Interviewer: The target is a DUF4336 domain-containing protein from Alphaproteobacteria: MTSFIPYAPLNVPKPFGEDIWIVDGPEIRMDFGPGSFPFPTRMTVVRVDGALWIHSPIAPDEALFDAIDRLGTVAWLVAPNSIHYWYVADWQERYPGARTAAVPGLDTKAKRPFRIDAWLGDAIDGWPEPVDTILVPGTTVTEAVFFHRPSRTVLLTDLIENFEPQRARSALTRSIIRLAGVAHLRGRTPPDMRLTFWPKRSAVRAAVEGILDWDCERVVMAHGLPYDSGGAAELRRALGWAV

The starting nanobody, numbered sequentially along its chain: QVQLQESGGGLVQAGGSLRLSCAASGNTFRIVFMGWYRQAPGKERELVASIVYEGDTKYADSVKGRFTISRDNAKNTVYLQMNSLKPEDTAVYYCAALRLLGGIFLLLQGGLKWYWGQGTQVTVSS

Structure prediction before any mutation:
Amino acid sequence: MTSFIPYAPLNVPKPFGEDIWIVDGPEIRMDFGPGSFPFPTRMTVVRVDGALWIHSPIAPDEALFDAIDRLGTVAWLVAPNSIHYWYVADWQERYPGARTAAVPGLDTKAKRPFRIDAWLGDAIDGWPEPVDTILVPGTTVTEAVFFHRPSRTVLLTDLIENFEPQRARSALTRSIIRLAGVAHLRGRTPPDMRLTFWPKRSAVRAAVEGILDWDCERVVMAHGLPYDSGGAAELRRALGWAV
Amino acid sequence: QVQLQESGGGLVQAGGSLRLSCAASGNTFRIVFMGWYRQAPGKERELVASIVYEGDTKYADSVKGRFTISRDNAKNTVYLQMNSLKPEDTAVYYCAALRLLGGIFLLLQGGLKWYWGQGTQVTVSS
């Protein structure tokens, strides 16, 4: 029995824009000291000239792999922050020819080892041309943010959370979401994450200004309801604390 | 830190009523759950009634219809109205609170903490 009403169907690539799909995955439990909180999972697939770029891979599933294979050849696996890397190793096993890009430091921070072929933030040979990257540097977690130019989609991970409380099956979980300030209609950078950016605030401001300059249409994040339109306004609202 | 102060316990005849109070003080920001637990001699501590931030309540089956939990947000206080008391309700009653220490991001880093009161004795004589 799931803790959240899922964004069904799961493990199915769902069109989100031109050559971009989102895949909602099963929830995962994340430990926080003496307990855990279940999180729904999500990955994003971008296709460039038949090659697939996979952001935040979700739990392996044979039907999912079959669907991905029908979309194209997996060329890139992306670990966009030090939290959303867990399943990269499983996808490397299934797609050994794919290259993996990760945020700096993940080679020492990851609890499940995986191969890293390229560092996000550096120039990367063979990187898909229409995918732009900006690093938002943090003291606890650095997040790589991407822009897919053909669909005008910004890909976030945790930088904005937009949970729908009505999808949580327990009143306690809904209460946590609301008090954490990440409920949909007011999706935002989690207030505690925001504090971790303060020591690097000048670099964060520059990064967020670049993100806002993309003037996107769509926004996807790891948790909650994506924005399939009006993305630029939502980013300006949610990231205004940084500029 | 949150401090919880219980009051209202005591000795009562079967069929009688008591009202327990739990006043929360200190850093009460982001309390997501408050509840009453009880522990009879030789038994494990069990949930009696709870109320979450959004106002939803829960009760143990053994007290449904007899006990009511309520909250006064202005006083940071929760109450347990206990009616139709039975000898088996005899226990030490503990107030508990669960506080979100950070946000959803720090949940992954130990962001929930339990706080407990000292307990108040409820004794129901037959």

Designer: Every structure and every effect on binding here comes from computation, with nothing measured.

Interviewer: The first step changes the binder's aspartate 56 to leucine and glycine 111 to tryptophan. What happens?

Designer: Asp56, in CDR2, touches the target's Ala171 and forms a salt bridge with Arg174, while Gly111, in CDR3, has no lasting contact. The pair is predicted to be neutral, so the starting design stays. Leu56 keeps Ala171 without the bridge, and Trp111 finds no steady partner. That salt bridge may be dispensable.

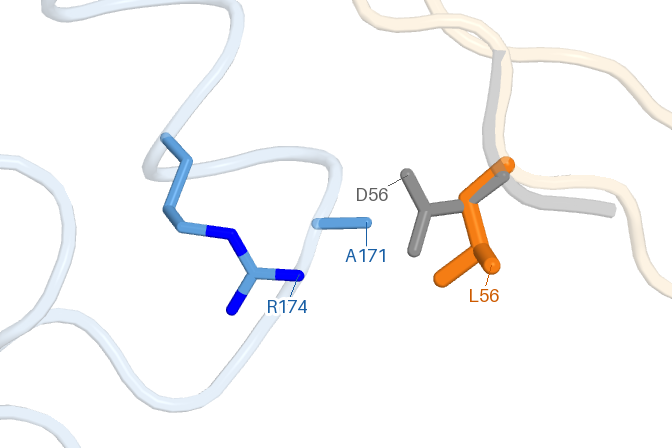
Aspartate 56 to leucine beside the target's Ala171 and Arg174, with the old side chain gray, the new one orange and target residues blue. Here and below, any dashes link polar atoms that lie close in one sampled model; the text follows the consensus of the predictions, so the two can differ.

Interviewer: What about leucine 108 to arginine?

Designer: Leu108, in CDR3, rests against the target's Met30. Predicted affinity rises, and this becomes the running best. Arg108 touches the same methionine, so the contacts don't explain the gain.

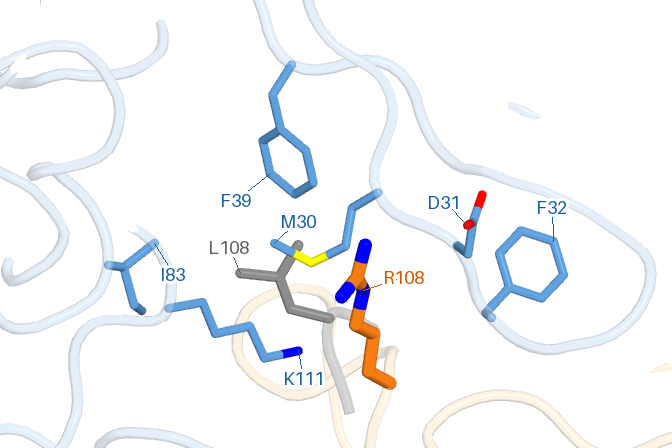
Leucine 108 to arginine, with the target's Met30, Asp31, Phe32 and Phe39.

Interviewer: Next come leucine 100 to phenylalanine, isoleucine 104 to lysine and leucine 107 to tyrosine, all in CDR3.

Designer: Leu100 touches the target's Leu179 and Ala180. Ile104 sits among Phe39, Glu161, Phe163 and Val182, and Leu107 meets Met30, Phe37 and Phe39. The result is a large predicted loss, and the set is dropped. The variant has no reliable placement on the target. Burying lysine's charge in a mostly oily pocket could be costly, though no single mutation can be blamed.

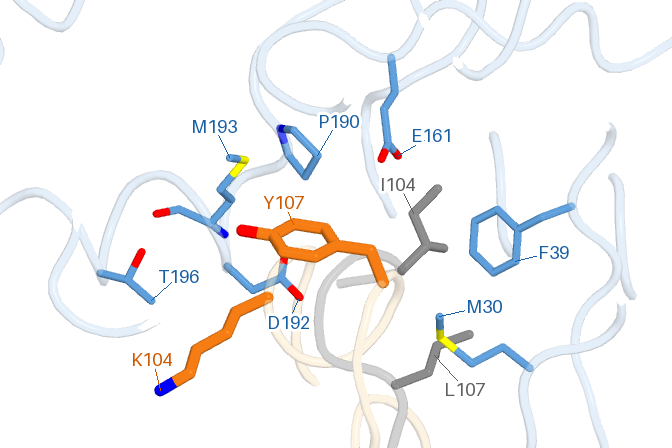
Isoleucine 104 to lysine and leucine 107 to tyrosine, laid onto the earlier design's pose near the target's Met30, Phe39 and Glu161.

Interviewer: And leucine 100 to phenylalanine with leucine 106 to methionine?

Designer: Leu100 has the same partners, and Leu106 lies against the target's Asp192, with a backbone hydrogen bond to it. This is predicted to weaken binding, so both leucines stay. Phe100 adds the target's Ile176, but Met106 keeps only the hydrogen bond, and the binder's Val32, Tyr53 and Glu54 lose contacts along the target's helix. The fit may have shifted, through either mutation.

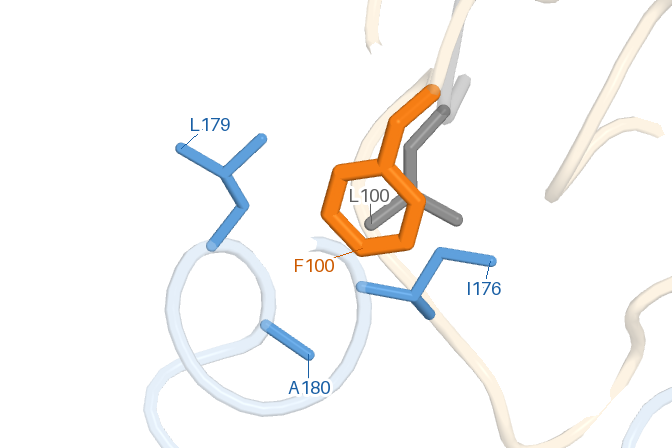
Leucine 100 to phenylalanine, with the target's Ile176, Leu179 and Ala180.

Interviewer: How do valine 52 to tyrosine and isoleucine 104 to phenylalanine fare?

Designer: Val52, in CDR2, touches the target's Ala171 and Leu172, and Ile104 occupies the pocket by Phe39 and Phe163. Together they are predicted to strengthen binding, and both enter the running best. Tyr52 keeps valine's partners. Phe104 additionally reaches the target's Phe37, Ile176 and Ala180 and makes a backbone hydrogen bond to Asp192. Its ring probably fills this aromatic-lined pocket better, although Tyr52 may share the credit.

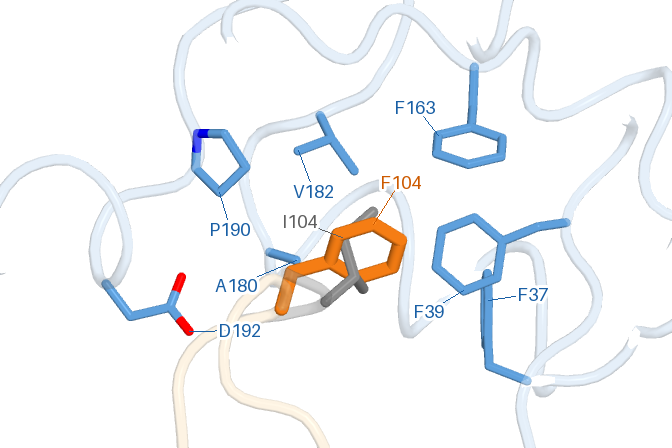
Isoleucine 104 to phenylalanine, among the target's Phe37, Phe39, Phe163, Ala180, Val182 and Asp192.

Interviewer: Then leucine 98 to glutamine, phenylalanine 104 to tyrosine and arginine 108 to tyrosine?

Designer: Leu98, in CDR3, grazes the target's Leu172, Phe104 fills the pocket, and Arg108 now only brushes Asp31 and Gly33. Predicted affinity falls sharply, and none is kept. No dependable arrangement of the complex emerges. A buried hydroxyl at 104 might lack room or a hydrogen-bond partner, but the other mutations could matter as much.

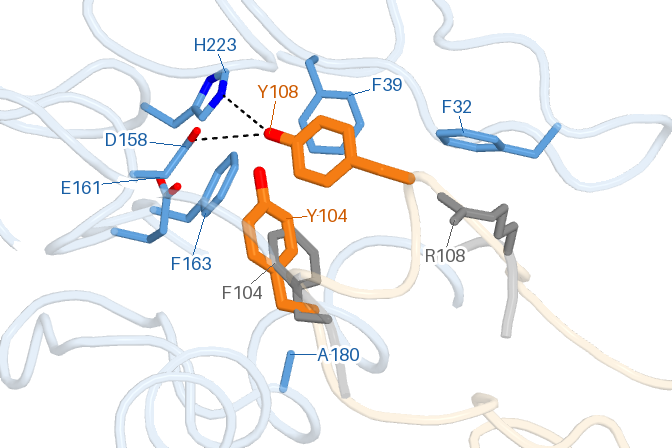
Phenylalanine 104 to tyrosine and arginine 108 to tyrosine, with the target's Phe32, Phe39, Glu161 and Phe163.

Interviewer: What does leucine 100 to methionine do alone?

Designer: Leu100 now touches the target's Phe32 as well as Leu179 and Ala180. The mutation is computed to be unfavorable, so leucine remains. Met100 trades Phe32 for Ile176. Hydrogen bonds also disappear between the binder's Arg30 and the target's Leu179, and between the binder's Leu107 and the target's Gly33. A more flexible side chain may brace the neighboring loops less well.

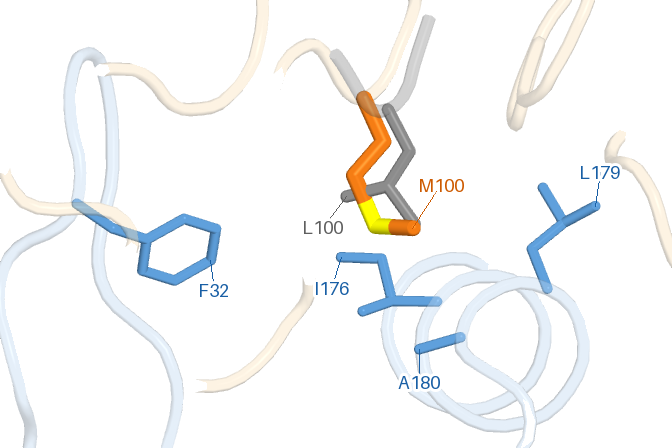
Leucine 100 to methionine, with the target's Phe32, Ile176, Leu179 and Ala180.

Interviewer: Now tyrosine 52 to leucine, glutamate 54 to aspartate and phenylalanine 104 to glycine.

Designer: Tyr52 covers the target's Ala171 and Leu172, Glu54 in CDR2 forms salt bridges with Arg174 and Arg178, and Phe104 is in its pocket. The combination is predicted to be strongly deleterious and is discarded. Leu52 keeps its partners, but the shorter Asp54 loses the bridges, and Gly104 only skims the pocket. An emptied cavity and lost charge pairing plausibly both contribute.

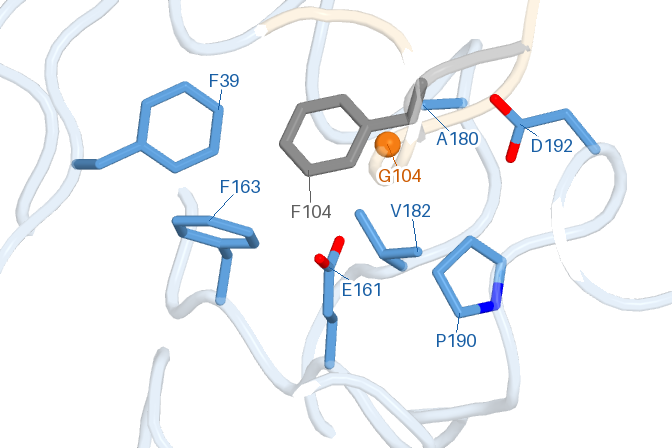
Phenylalanine 104 to glycine, with the target's Phe39, Glu161, Phe163, Ala180 and Val182.

Interviewer: What about glycine 103 to histidine?

Designer: Gly103, in CDR3, makes only faint contact with the target's Asp192. This is a predicted loss, and glycine stays. His103 engages Asp192 no better. The binder's Phe104 gains the target's Phe32, while the binder's Arg30 loses its hydrogen bond to Leu179. The effect may be indirect, through loop shape.

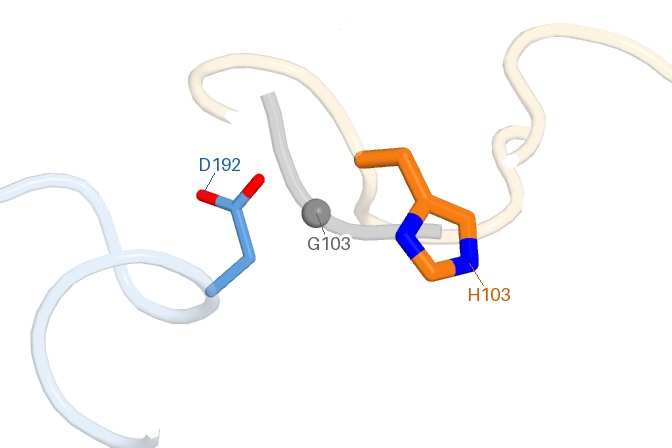
Glycine 103 to histidine beside the target's Asp192.

Interviewer: And the binder's arginine 30 to serine?

Designer: Arg30, in CDR1, hydrogen-bonds to the backbone of the target's Leu179. Predicted affinity falls, so arginine is retained. Ser30 hardly reaches Leu179, and the binder's Leu100 loses that residue too. Serine is probably too short to span the gap.

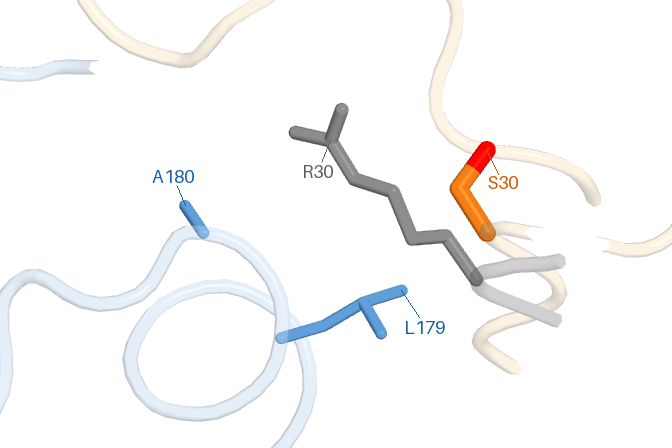
Arginine 30 to serine, with the target's Leu179 and Ala180.

Interviewer: The next step combines leucine 100 to tryptophan, glycine 103 to histidine and glutamine 109 to glycine.

Designer: Leu100 touches the target's Phe32, Leu179 and Ala180, Gly103 grazes Asp192, and Gln109, also in CDR3, has no stable partner. The set is computed to be favorable and becomes the running best. Trp100 lies against the target's Ile176, Leu179 and Ala180, His103 still just grazes Asp192, and Gly109 lightly meets Ile176 and the loop from Gly35 to Phe37. The binder's Phe104 gains Ile177, though Arg30 loses its hydrogen bond. Histidine alone was a predicted loss, so the gain probably comes from tryptophan's broad ring, glycine's flexibility or the combination.

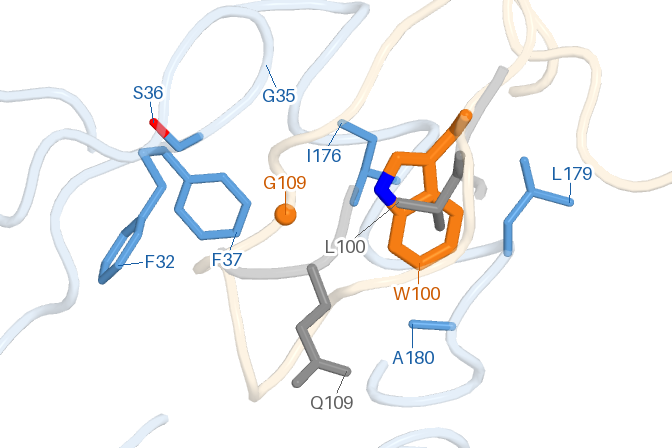
Leucine 100 to tryptophan and glutamine 109 to glycine, with the target's Gly35, Phe37, Ile176, Leu179 and Ala180.

Interviewer: What happens with aspartate 56 to threonine?

Designer: Asp56 still touches the target's Ala171 and pairs with Arg174. The mutation is predicted to be beneficial and is carried forward. Thr56 keeps Ala171 and replaces the salt bridge with a hydrogen bond to Arg174. With the binder's Glu54 already pairing with that arginine, a small uncharged polar group may cost less to take out of water.

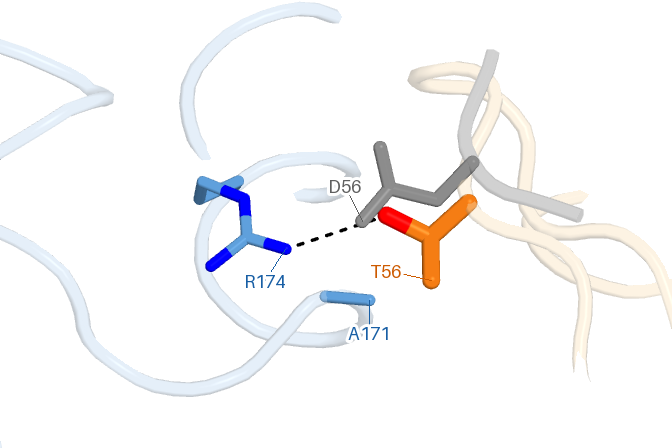
Aspartate 56 to threonine, with the target's Ala171 and Arg174.

Interviewer: And tyrosine 53 to phenylalanine?

Designer: Tyr53, in CDR2, lies along the target's Ser175, Arg178 and Leu179, with a backbone hydrogen bond to Ser175. Predicted affinity is essentially unchanged, and tyrosine stays. Phe53 preserves all those contacts, suggesting the hydroxyl adds little.

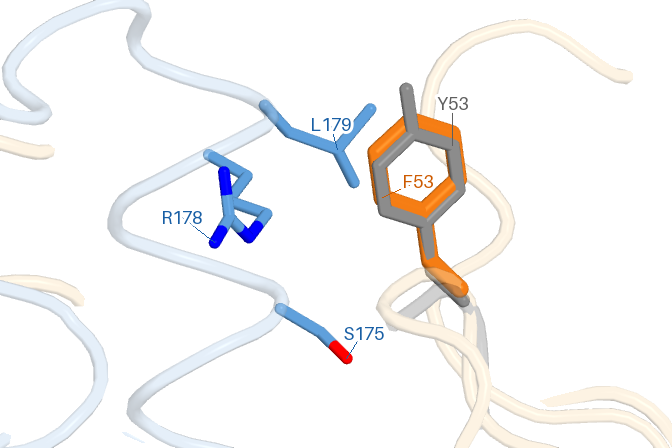
Tyrosine 53 to phenylalanine, with the target's Ser175, Arg178 and Leu179.

Interviewer: What about tryptophan 100 to leucine?

Designer: Trp100 covers the target's Ile176, Leu179 and Ala180. Reverting it is predicted to weaken binding greatly, so tryptophan remains. Leu100 touches only the target's Phe32, and the binder's Phe104 loses Glu161 and Ile177. This isolates tryptophan's value in the present loop, where it seems to bridge to the helix and help seat Phe104. Bulk alone may not suffice, since phenylalanine here was part of earlier predicted losses.

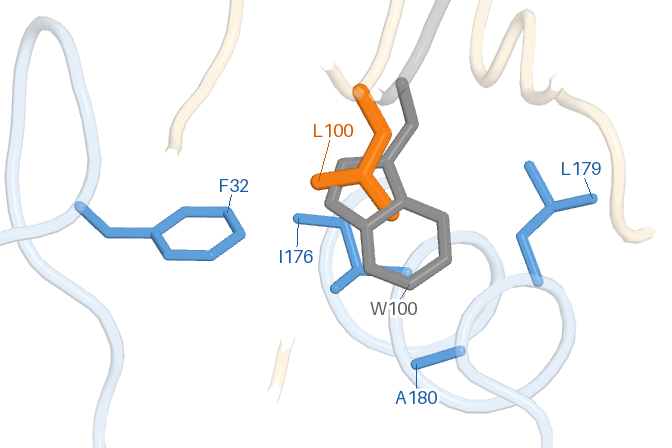
Tryptophan 100 to leucine, with the target's Phe32, Ile176, Leu179 and Ala180.

Interviewer: And glutamate 54 to leucine with glycine 110 to lysine?

Designer: Glu54 touches the target's Ala171, forms a salt bridge with Arg174 and has a backbone hydrogen bond to Ser175. Gly110, in CDR3, brushes Phe32 and the loop from Pro34 to Ser36. The pair gives a large predicted loss and is rejected. Leu54 stays against the helix without either polar bond, Lys110 touches Phe32, and the binder's Tyr53 loses its hydrogen bond to Ser175. Removing the acid beside the target's arginines is a likely cause, though lysine could also disturb CDR3.

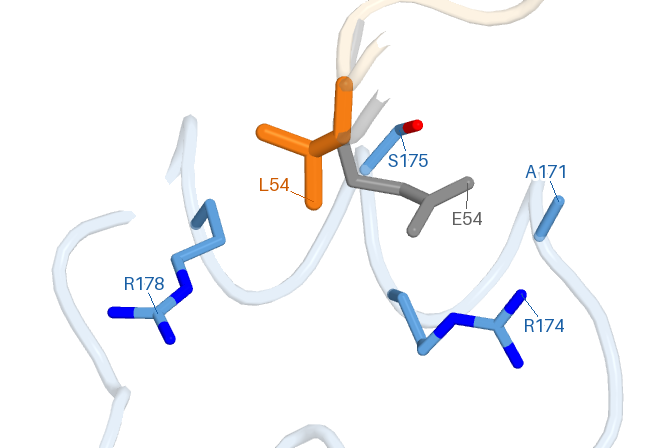
Glutamate 54 to leucine, with the target's Ala171, Arg174, Ser175 and Arg178.

Interviewer: Which design is best overall?

Designer: The one carrying Tyr52, Thr56, Trp100, His103, Phe104, Arg108 and Gly109. Its interface is confidently modelled, and its predicted binding is far stronger than the start's: QVQLQESGGGLVQAGGSLRLSCAASGNTFRIVFMGWYRQAPGKERELVASIYYEGTTKYADSVKGRFTISRDNAKNTVYLQMNSLKPEDTAVYYCAALRWLGHFFLLRGGGLKWYWGQGTQVTVSS

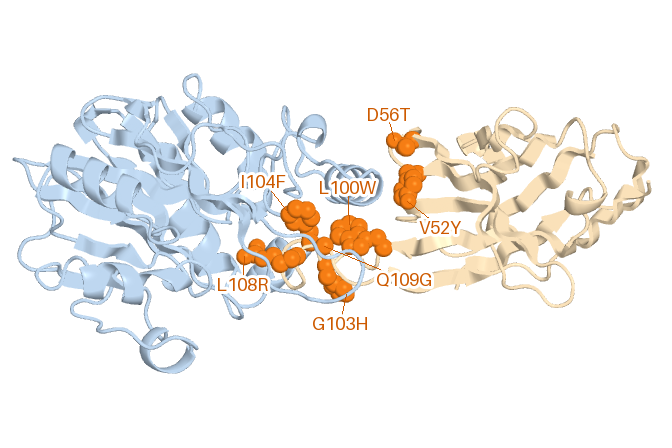
The final complex, with the target pale blue, the binder pale orange and side chains that differ from the start as orange spheres.

Interviewer: So what does this target want from a binder?

Designer: The predictions favor hydrophobic rings in CDR3. Phe104 fills the target's pocket around Phe37, Phe39, Phe163 and Val182, and Trp100 covers Ile176, Leu179 and Ala180. The binder's Phe105, never varied, meets Ile83, Val141, Pro190 and Met193, while the backbone from 104 to 106 hydrogen-bonds to the target's Asp192. Arginine is preferred to leucine at 108, beside the target's Phe32 and Phe39.

Along the target's helix, they favor CDR2 with tyrosine at 52, either tyrosine or phenylalanine at 53, glutamate at 54 and threonine at 56, the last two facing Arg174.

They argue against leucine or methionine at 100 in place of tryptophan, and against shortening the binder's Arg30 while it reaches Leu179. Lysine, tyrosine or glycine at 104 and replacements for Glu54 also look best avoided, although those appeared only alongside other mutations.